# A nanobody against a DUF305 domain-containing protein

The target is a DUF305 domain-containing protein from Candidatus Saccharibacteria.

Target sequence: MMDHSAMGMMDEMAGMNSALEGKTGDEFDKAFIEQMIMHHQSAIDMAVPGEKNAQHQELKDLTKAVVSAQTQEIKQMKQWQKDWVYEN

Starting nanobody, numbered sequentially rather than by an antibody scheme: QVQLVESGGGLVQPGGRLRLSCAASGFTFSTALMQWYRQSPGTERELVAAIFSDGDVIDYGDSVKGRFTISRDNAKTTVYLEMNSLKPEDTATYYCSAISYYKRYWGRGTQVTVSS

Predicted starting complex, target first:
Amino acid sequence: MMDHSAMGMMDEMAGMNSALEGKTGDEFDKAFIEQMIMHHQSAIDMAVPGEKNAQHQELKDLTKAVVSAQTQEIKQMKQWQKDWVYEN
Amino acid sequence: QVQLVESGGGLVQPGGRLRLSCAASGFTFSTALMQWYRQSPGTERELVAAIFSDGDVIDYGDSVKGRFTISRDNAKTTVYLEMNSLKPEDTATYYCSAISYYKRYWGRGTQVTVSS
């Protein structure tokens, strides 16, 4: 049995798969982007404590890089939503 | 109780300046990632600026880059947004946000209106 945090991640993955099932074309792209933005926000929230709470400098650096990269990716995905006119 | 209280909004002419403040309490500010968002009626909230707990800036929104500066004072548990060269399109409600202990918190916002 996975621990509590791993179980939470598994629930998010199961929710993503369900939200995408049966969708193609624009319906798939819209749903995929919505789910990936949510996933990225969760990953950022998880990674933020790493600067202070991580023991090893390499992990501090990695978590900071995760926050920075995924912030930029959310910005890009939100721009795609606007460009593709998915925000009704 | 977590509180984020924005202040410094108001009515300003185009080309003007404003300084927003967000006073934070109820969480460990020194480890929190702090952000400013804004929202105009009929639009989604958009990221304006974000800053790490150590003061490194993460990003600025493309439309505000070079005009806005985010900063923080950990001793005063306050994050700031210095807004220069304000334009009518900067008119929005500005929200302070914090990520702390795996949760995201929001303030109630302060209105900025840029109009002649």
């Amino acid at each position: 049995m996975m621990d509590h945090s791993a179980m939470g991640m598994m629930d998010e993955m199961a929710g993503m798969n369900s939200a995408l099932e049966g969708k193609t074309g624009d319906e798939f792209d819209k749903a995929f982007i919505e789910q990936m933005i949510m996933h990225h926000q969760s990953a950022i929230d998880m990674a933020v404590p790493g600067e202070k709470n991580a023991q090893h400098q390499e992990l501090k650096d990695l978590t900071k890089a995760v926050v920075s990269a995924q912030t930029q990716e959310i910005k890009q995905m939100k721009q795609w939503q606007k460009d593709w006119v998915y925000e009704n | 109780q977590v509180q984020l209280v924005e202040s410094g909004g108001g009515l300003v002419q185009p080309g003007g300046r404003l300084r927003l403040s967000c006073a934070a309490s109820g969480f460990t500010f020194s480890t929190a990632l702090m952000q400013w968002y804004r929202q105009s009626p009929g639009t989604e909230r958009e990221l304006v600026a974000a800053i790490f707990s150590d003061g490194d800036v993460i990003d600025y929104g493309d439309s505000v880059k070079g005009r806005f500066t985010i900063s923080r004072d950990n001793a005063k548990t306050t994050v700031y947004l210095e807004m220069n060269s304000l334009k009518p399109e900067d008119t929005a409600t500005y929200y302070c946000s914090a990520i702390s202990y795996y949760k995201r918190y929001w303030g109630r916002g302060t209105q900025v209106t840029v109009s002649s």

All structures and binding outcomes here are computed predictions, not measurements.

## The CDR2 face and the central contacts

Q: Binder Phe52, in CDR2, packs against the target's Lys64 and Val67. What does F52H do?

A: It gives a predicted loss, with no reliable pose. The smaller, more polar ring may offer too little packing in this design.

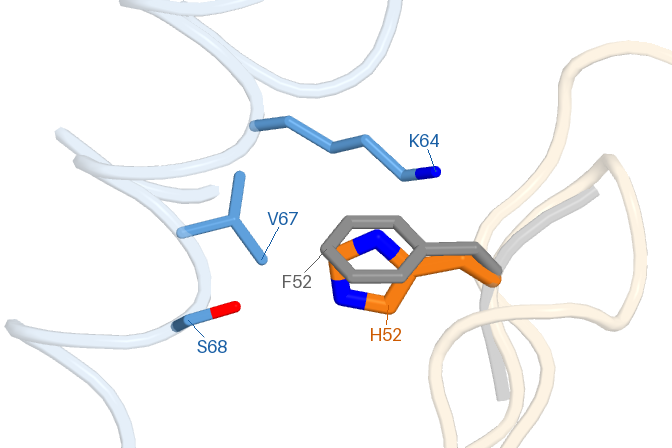
F52H overlaid on the earlier pose near target Lys64, Val67 and Ser68, with the old side chain gray, the new one orange and target residues blue. The close-ups each come from a single predicted structure, whose polar contacts are dashed; the text follows the consensus of the predictions, so the two can differ.

Q: Binder Leu33 (CDR1) touches target Val48, and binder Ile99 (CDR3) touches target Asp45 and Val48. How do L33G and I99T fare together?

A: The pair is inferior by the score and cannot be placed with confidence. Glycine removes a hydrophobic side chain, a plausible cost, but the two mutations cannot be judged separately.

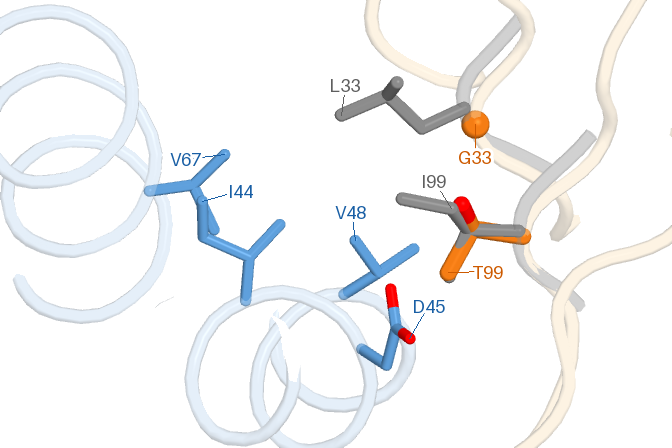
L33G and I99T near target Ile44, Asp45, Val48 and Val67.

Q: What if F52V replaces the binder ring lying against target Lys64 and Val67?

A: A loss is predicted, and the binding geometry is uncertain. Valine is hydrophobic but perhaps too short to cover that surface.

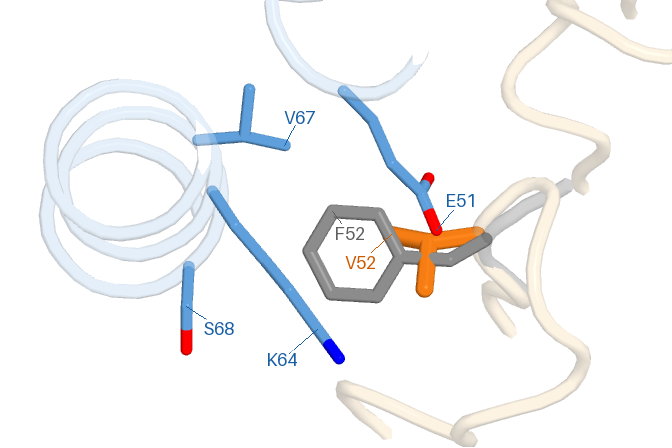
F52V near target Glu51, Lys64, Val67 and Ser68.

Q: Binder Asp59, in CDR2, hydrogen-bonds to target Gln72 and forms a salt bridge with target Lys75. What follows from D59H?

A: The variant is inferior by the score, without a dependable pose. Histidine lacks the negative charge that probably suits the lysine.

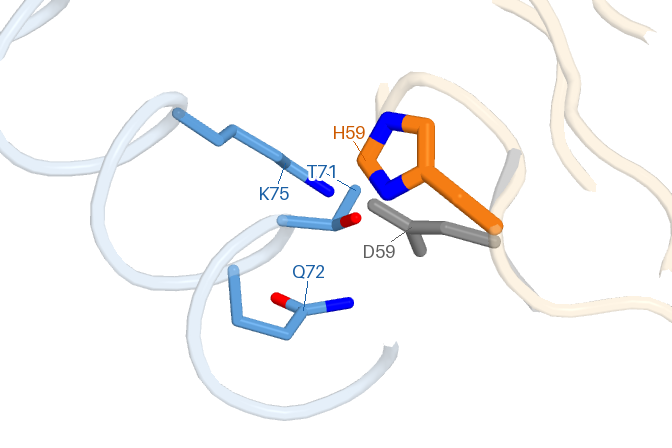
D59H overlaid on the earlier pose near target Thr71, Gln72 and Lys75.

## CDR3 and the CDR2 contacts

Q: Binder Tyr102, in CDR3, rests on target Met46 and Pro49. How does Y102R compare with the best design so far, still the starting one?

A: They score about level, and the tyrosine stays. Arginine only grazes target Asp45 and Met46, while binder Ser53 gains a backbone hydrogen bond with target Glu51. The ring's packing seems dispensable here.

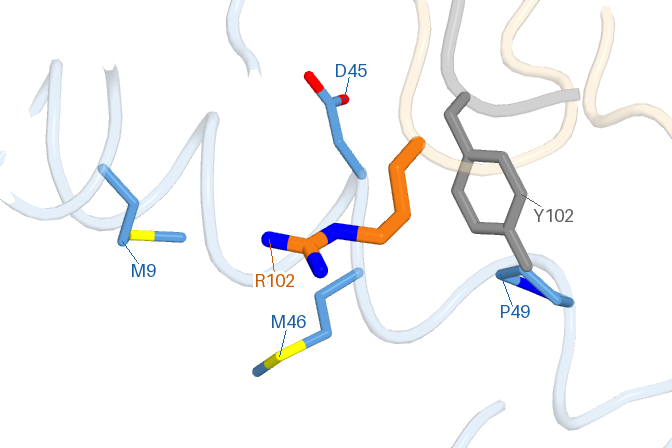
Y102R near target Met9, Asp45, Met46 and Pro49.

Q: D59R reverses the charge of the binder aspartate that meets target Gln72 and Lys75. What is the result?

A: It is a predicted loss, with no trustworthy pose. Arginine would bring a positive charge toward the lysine, and both substitutions here suggest that the acid matters.

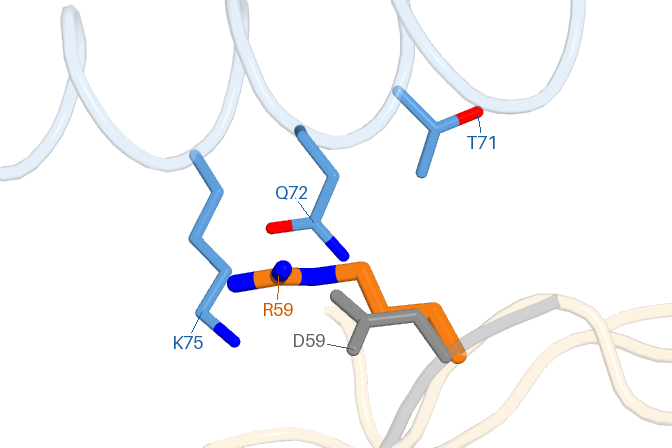
D59R overlaid on the earlier pose near target Thr71, Gln72 and Lys75.

Q: Binder Ile99 lies against target Asp45 and Val48. What does I99Y do there?

A: Tyrosine is inferior by the score and leaves the pose unresolved. Its ring may be too bulky for the space.

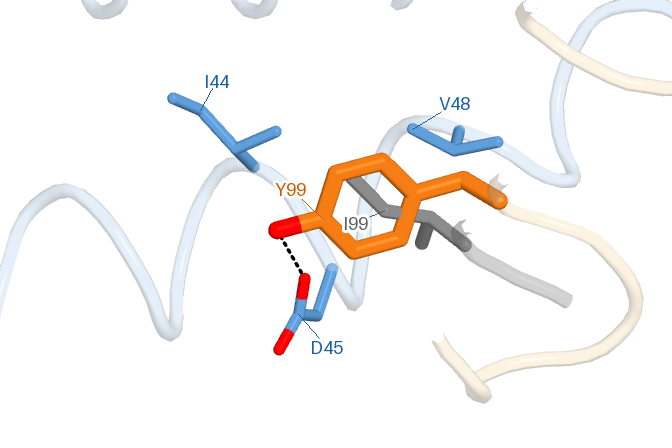
I99Y near target Ile44, Asp45 and Val48.

Q: What about I99N, in place of the same isoleucine beside target Asp45 and Val48?

A: The prediction hardly changes, so it is not kept. Asparagine hydrogen-bonds to Asp45 and still touches Val48. Binder Leu33 also reaches target Val67, and binder Arg104 packs and hydrogen-bonds with target Gln41, yet these extra contacts bring no clear benefit.

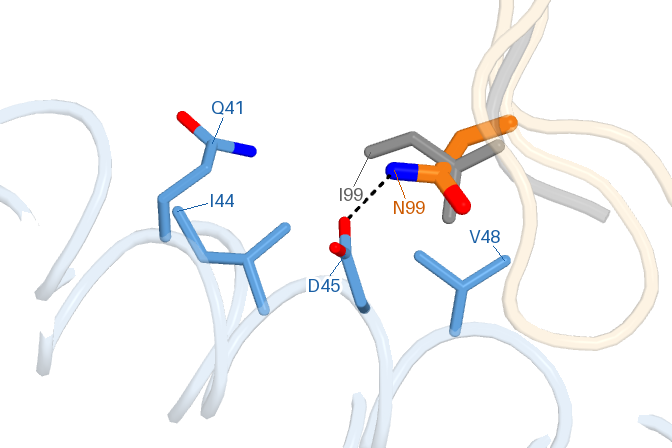
I99N near target Gln41, Ile44, Asp45 and Val48.

Q: How does I99S alter the binder's contact with target Asp45 and Val48?

A: It brings a predicted gain and becomes the best design so far. Serine gives up the packing and hydrogen-bonds to Asp45. Asparagine makes such a bond without a gain, so small size probably matters too. Threonine, also small and polar, was tried only alongside L33G.

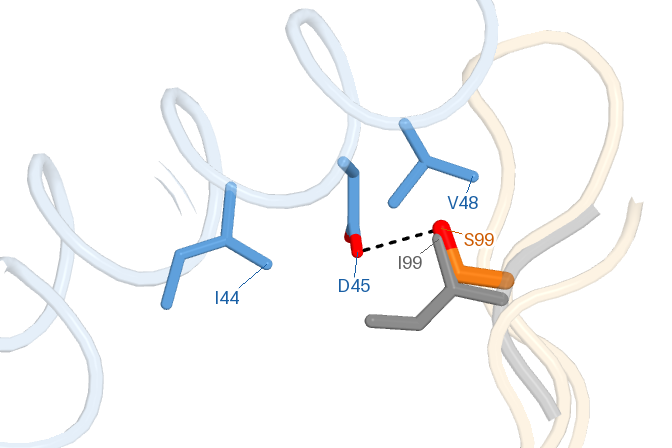
I99S near target Ile44, Asp45 and Val48.

Q: With Ser99 in place, binder Tyr101 in CDR3 has no stable target contact. What does Y101W do?

A: The score marks it as inferior. Tryptophan merely brushes target Ser5 and Asn53, and binder Arg104 gains packing on target Gln41. These contacts do not explain the loss.

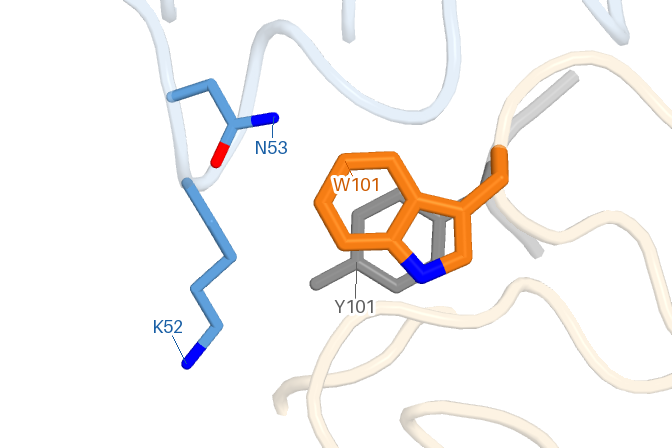
Y101W near target Lys52 and Asn53.

Q: Binder Phe52 packs on target Lys64 and Val67, while binder Lys103 (CDR3) has no lasting contact. How do F52L and K103R fare?

A: No real change is predicted, and neither is kept. Leucine preserves both packing contacts, and arginine skims target Asp45. Binder Ile58 gains contact with target Val67, but framework Glu44 loses its salt bridge to target Lys78. Leucine may be long enough to stand in for the ring, though it is not tested alone.

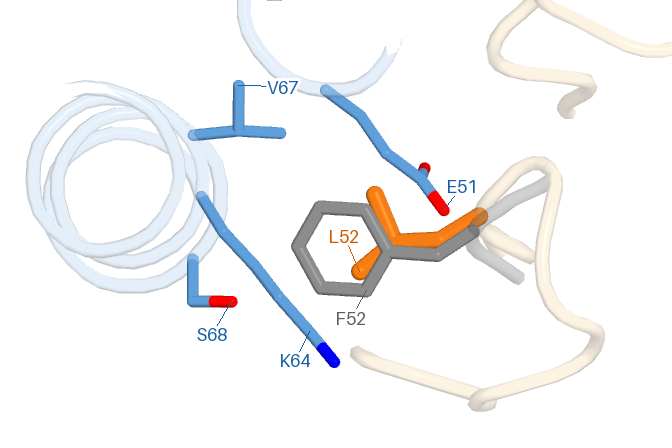
F52L near target Glu51, Lys64, Val67 and Ser68.

Q: Binder Arg104, in CDR3, forms a salt bridge with target Asp45. What happens with R104L?

A: The predicted loss is large, and no convincing pose emerges. Leucine cannot pair with the carboxylate, which suggests that this salt bridge anchors the loop.

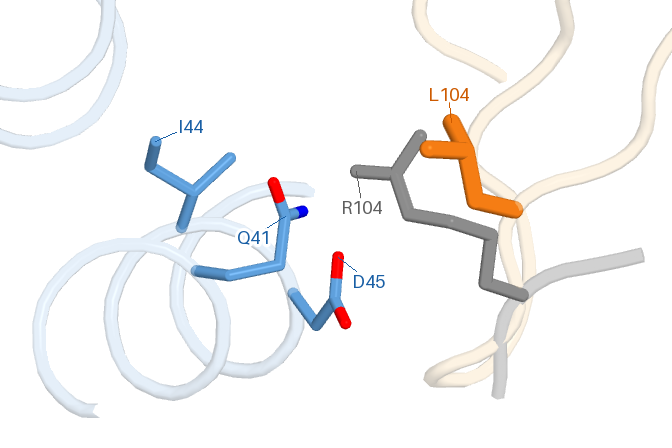
R104L near target Gln41, Ile44 and Asp45.

## Contacts across the CDR loops

Q: Binder Phe52 still meets target Lys64 and Val67. What does F52H do in the design carrying Ser99?

A: This time it is superior by the score and is carried forward. Histidine keeps both contacts and adds a hydrogen bond to target Ser68. Binder Leu33 gains packing on target Val67, while binder Ile58 makes a backbone hydrogen bond with target Gln72 and binder Asp59 packs against it.

Only I99S separates this step from the earlier F52H step. Perhaps the smaller residue lets the binder settle where histidine can reach Ser68. A mutation's effect can depend on the rest of the design.

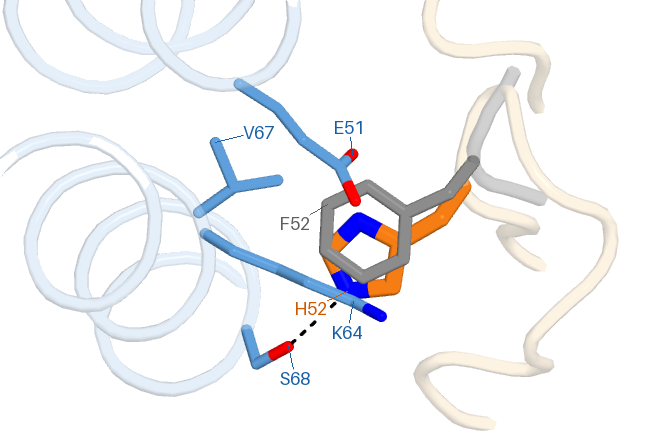
F52H near target Glu51, Lys64, Val67 and Ser68.

Q: Neither binder Thr28 (CDR1) nor binder Tyr101 holds a steady target contact. What do T28D and Y101D do together?

A: They yield a predicted gain, and both join the best design so far. Each aspartate forms a salt bridge with target Lys52, and binder Asp54 no longer sits near the like charge of target Glu51. Charge pairing is the likely reason, although this step cannot divide the credit.

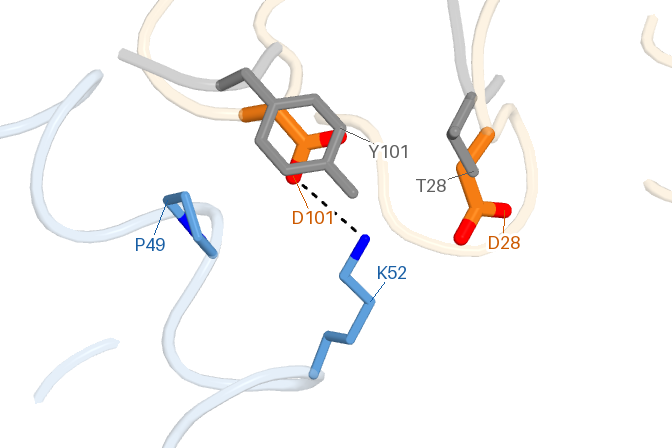
T28D and Y101D near target Pro49 and Lys52.

Q: Binder Asp101 now pairs with target Lys52. What is the effect of D101L?

A: Leucine is inferior by the score. It finds no steady partner, binder Asp54 again approaches target Glu51, and binder Asp59 loses packing on target Lys75. Since Asp28 remains, Asp101 appears to contribute in its own right, probably through a charge that leucine, tyrosine and tryptophan all lack.

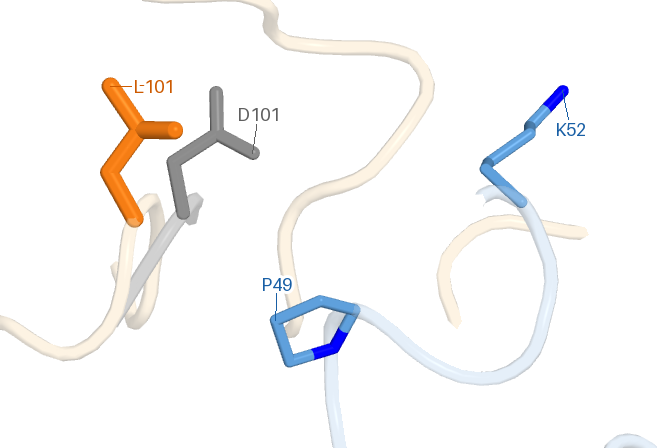
D101L near target Pro49 and Lys52.

Q: In CDR2, binder Ser53 hydrogen-bonds to target Glu51. Binder Ile58 packs on target Ser68 and Thr71 and shares a backbone hydrogen bond with target Gln72. How do S53D and I58M fare?

A: Together they cause a large predicted loss. Aspartate presses against Glu51, acid beside acid. Methionine packs on target Val67 and Ser68 but drops the Thr71 and Gln72 contacts, and binder Asp59 loses packing on target Lys75. Repulsion, disturbed packing or both could be responsible.

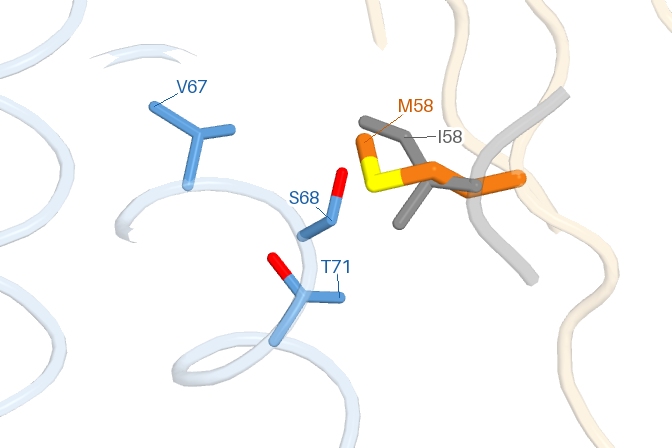
I58M near target Val67, Ser68 and Thr71.

Q: Binder Asp56, in CDR2, forms a salt bridge with target Lys64. What does D56E change?

A: The score is essentially unmoved, and aspartate stays. Glutamate keeps the bridge, probably because the flexible lysine accommodates either length.

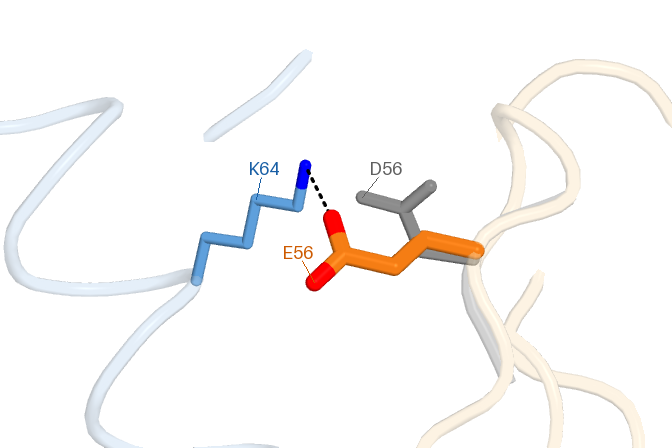
D56E near target Lys64.

Q: In CDR1, binder Ser30 lightly touches target Glu51, and binder Thr31 packs on target Lys52. What comes of S30R with T31S?

A: The prediction is a near tie, and the pair is not adopted. Arginine finds no stable partner, Ser31 still touches Lys52, and binder Ser53 loses its hydrogen bond to Glu51. Placing a positive charge near an acid does not guarantee a salt bridge.

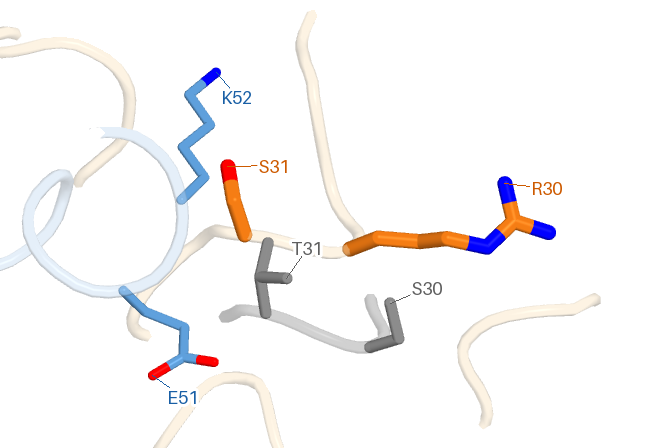
S30R and T31S near target Glu51 and Lys52.

## The whole interface

The best design overall carries T28D, F52H, I99S and Y101D. It is far superior to the start by the score, and its interface is modelled with confidence.

Final sequence: QVQLVESGGGLVQPGGRLRLSCAASGFDFSTALMQWYRQSPGTERELVAAIHSDGDVIDYGDSVKGRFTISRDNAKTTVYLEMNSLKPEDTATYYCSASSDYKRYWGRGTQVTVSS

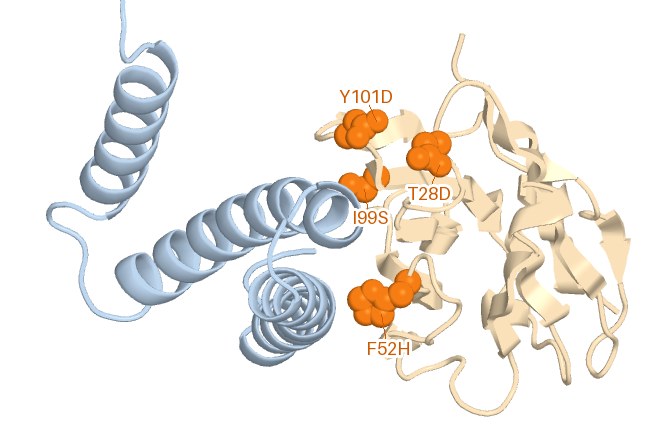
The final complex, with the target pale blue, the binder pale orange and side chains that differ from the start as orange spheres.

The predictions favor a binder that matches the charges on this helical surface. Binder Arg104 pairs with target Asp45, backed by a small hydrogen-bonding serine at 99. Binder acids face the target's lysines: Asp28 and Asp101 at Lys52, Asp54 and Asp56 at Lys64, and Asp59 and Asp62 at Lys75. Framework Glu44 and Glu46 add bridges to target Lys78 and Lys82. The individual evidence is clearest for binder positions 59, 99, 101 and 104.

Between these charges, the predictions favor moderate-sized packing residues: binder Leu33 on target Val48 and Val67, binder Ile58 on target Ser68 and Thr71, and, once Ser99 is present, binder His52 bonding to target Ser68. Binder positions 56 and 102 tolerate the substitutions tried.

The predictions disfavor removing the binder's charge at 59, 101 or 104, a bulky ring at 99, and a short valine at 52. Glycine at 33, methionine at 58 and an acid at 53, beside target Glu51, also warrant caution, though each was tried only as part of a pair.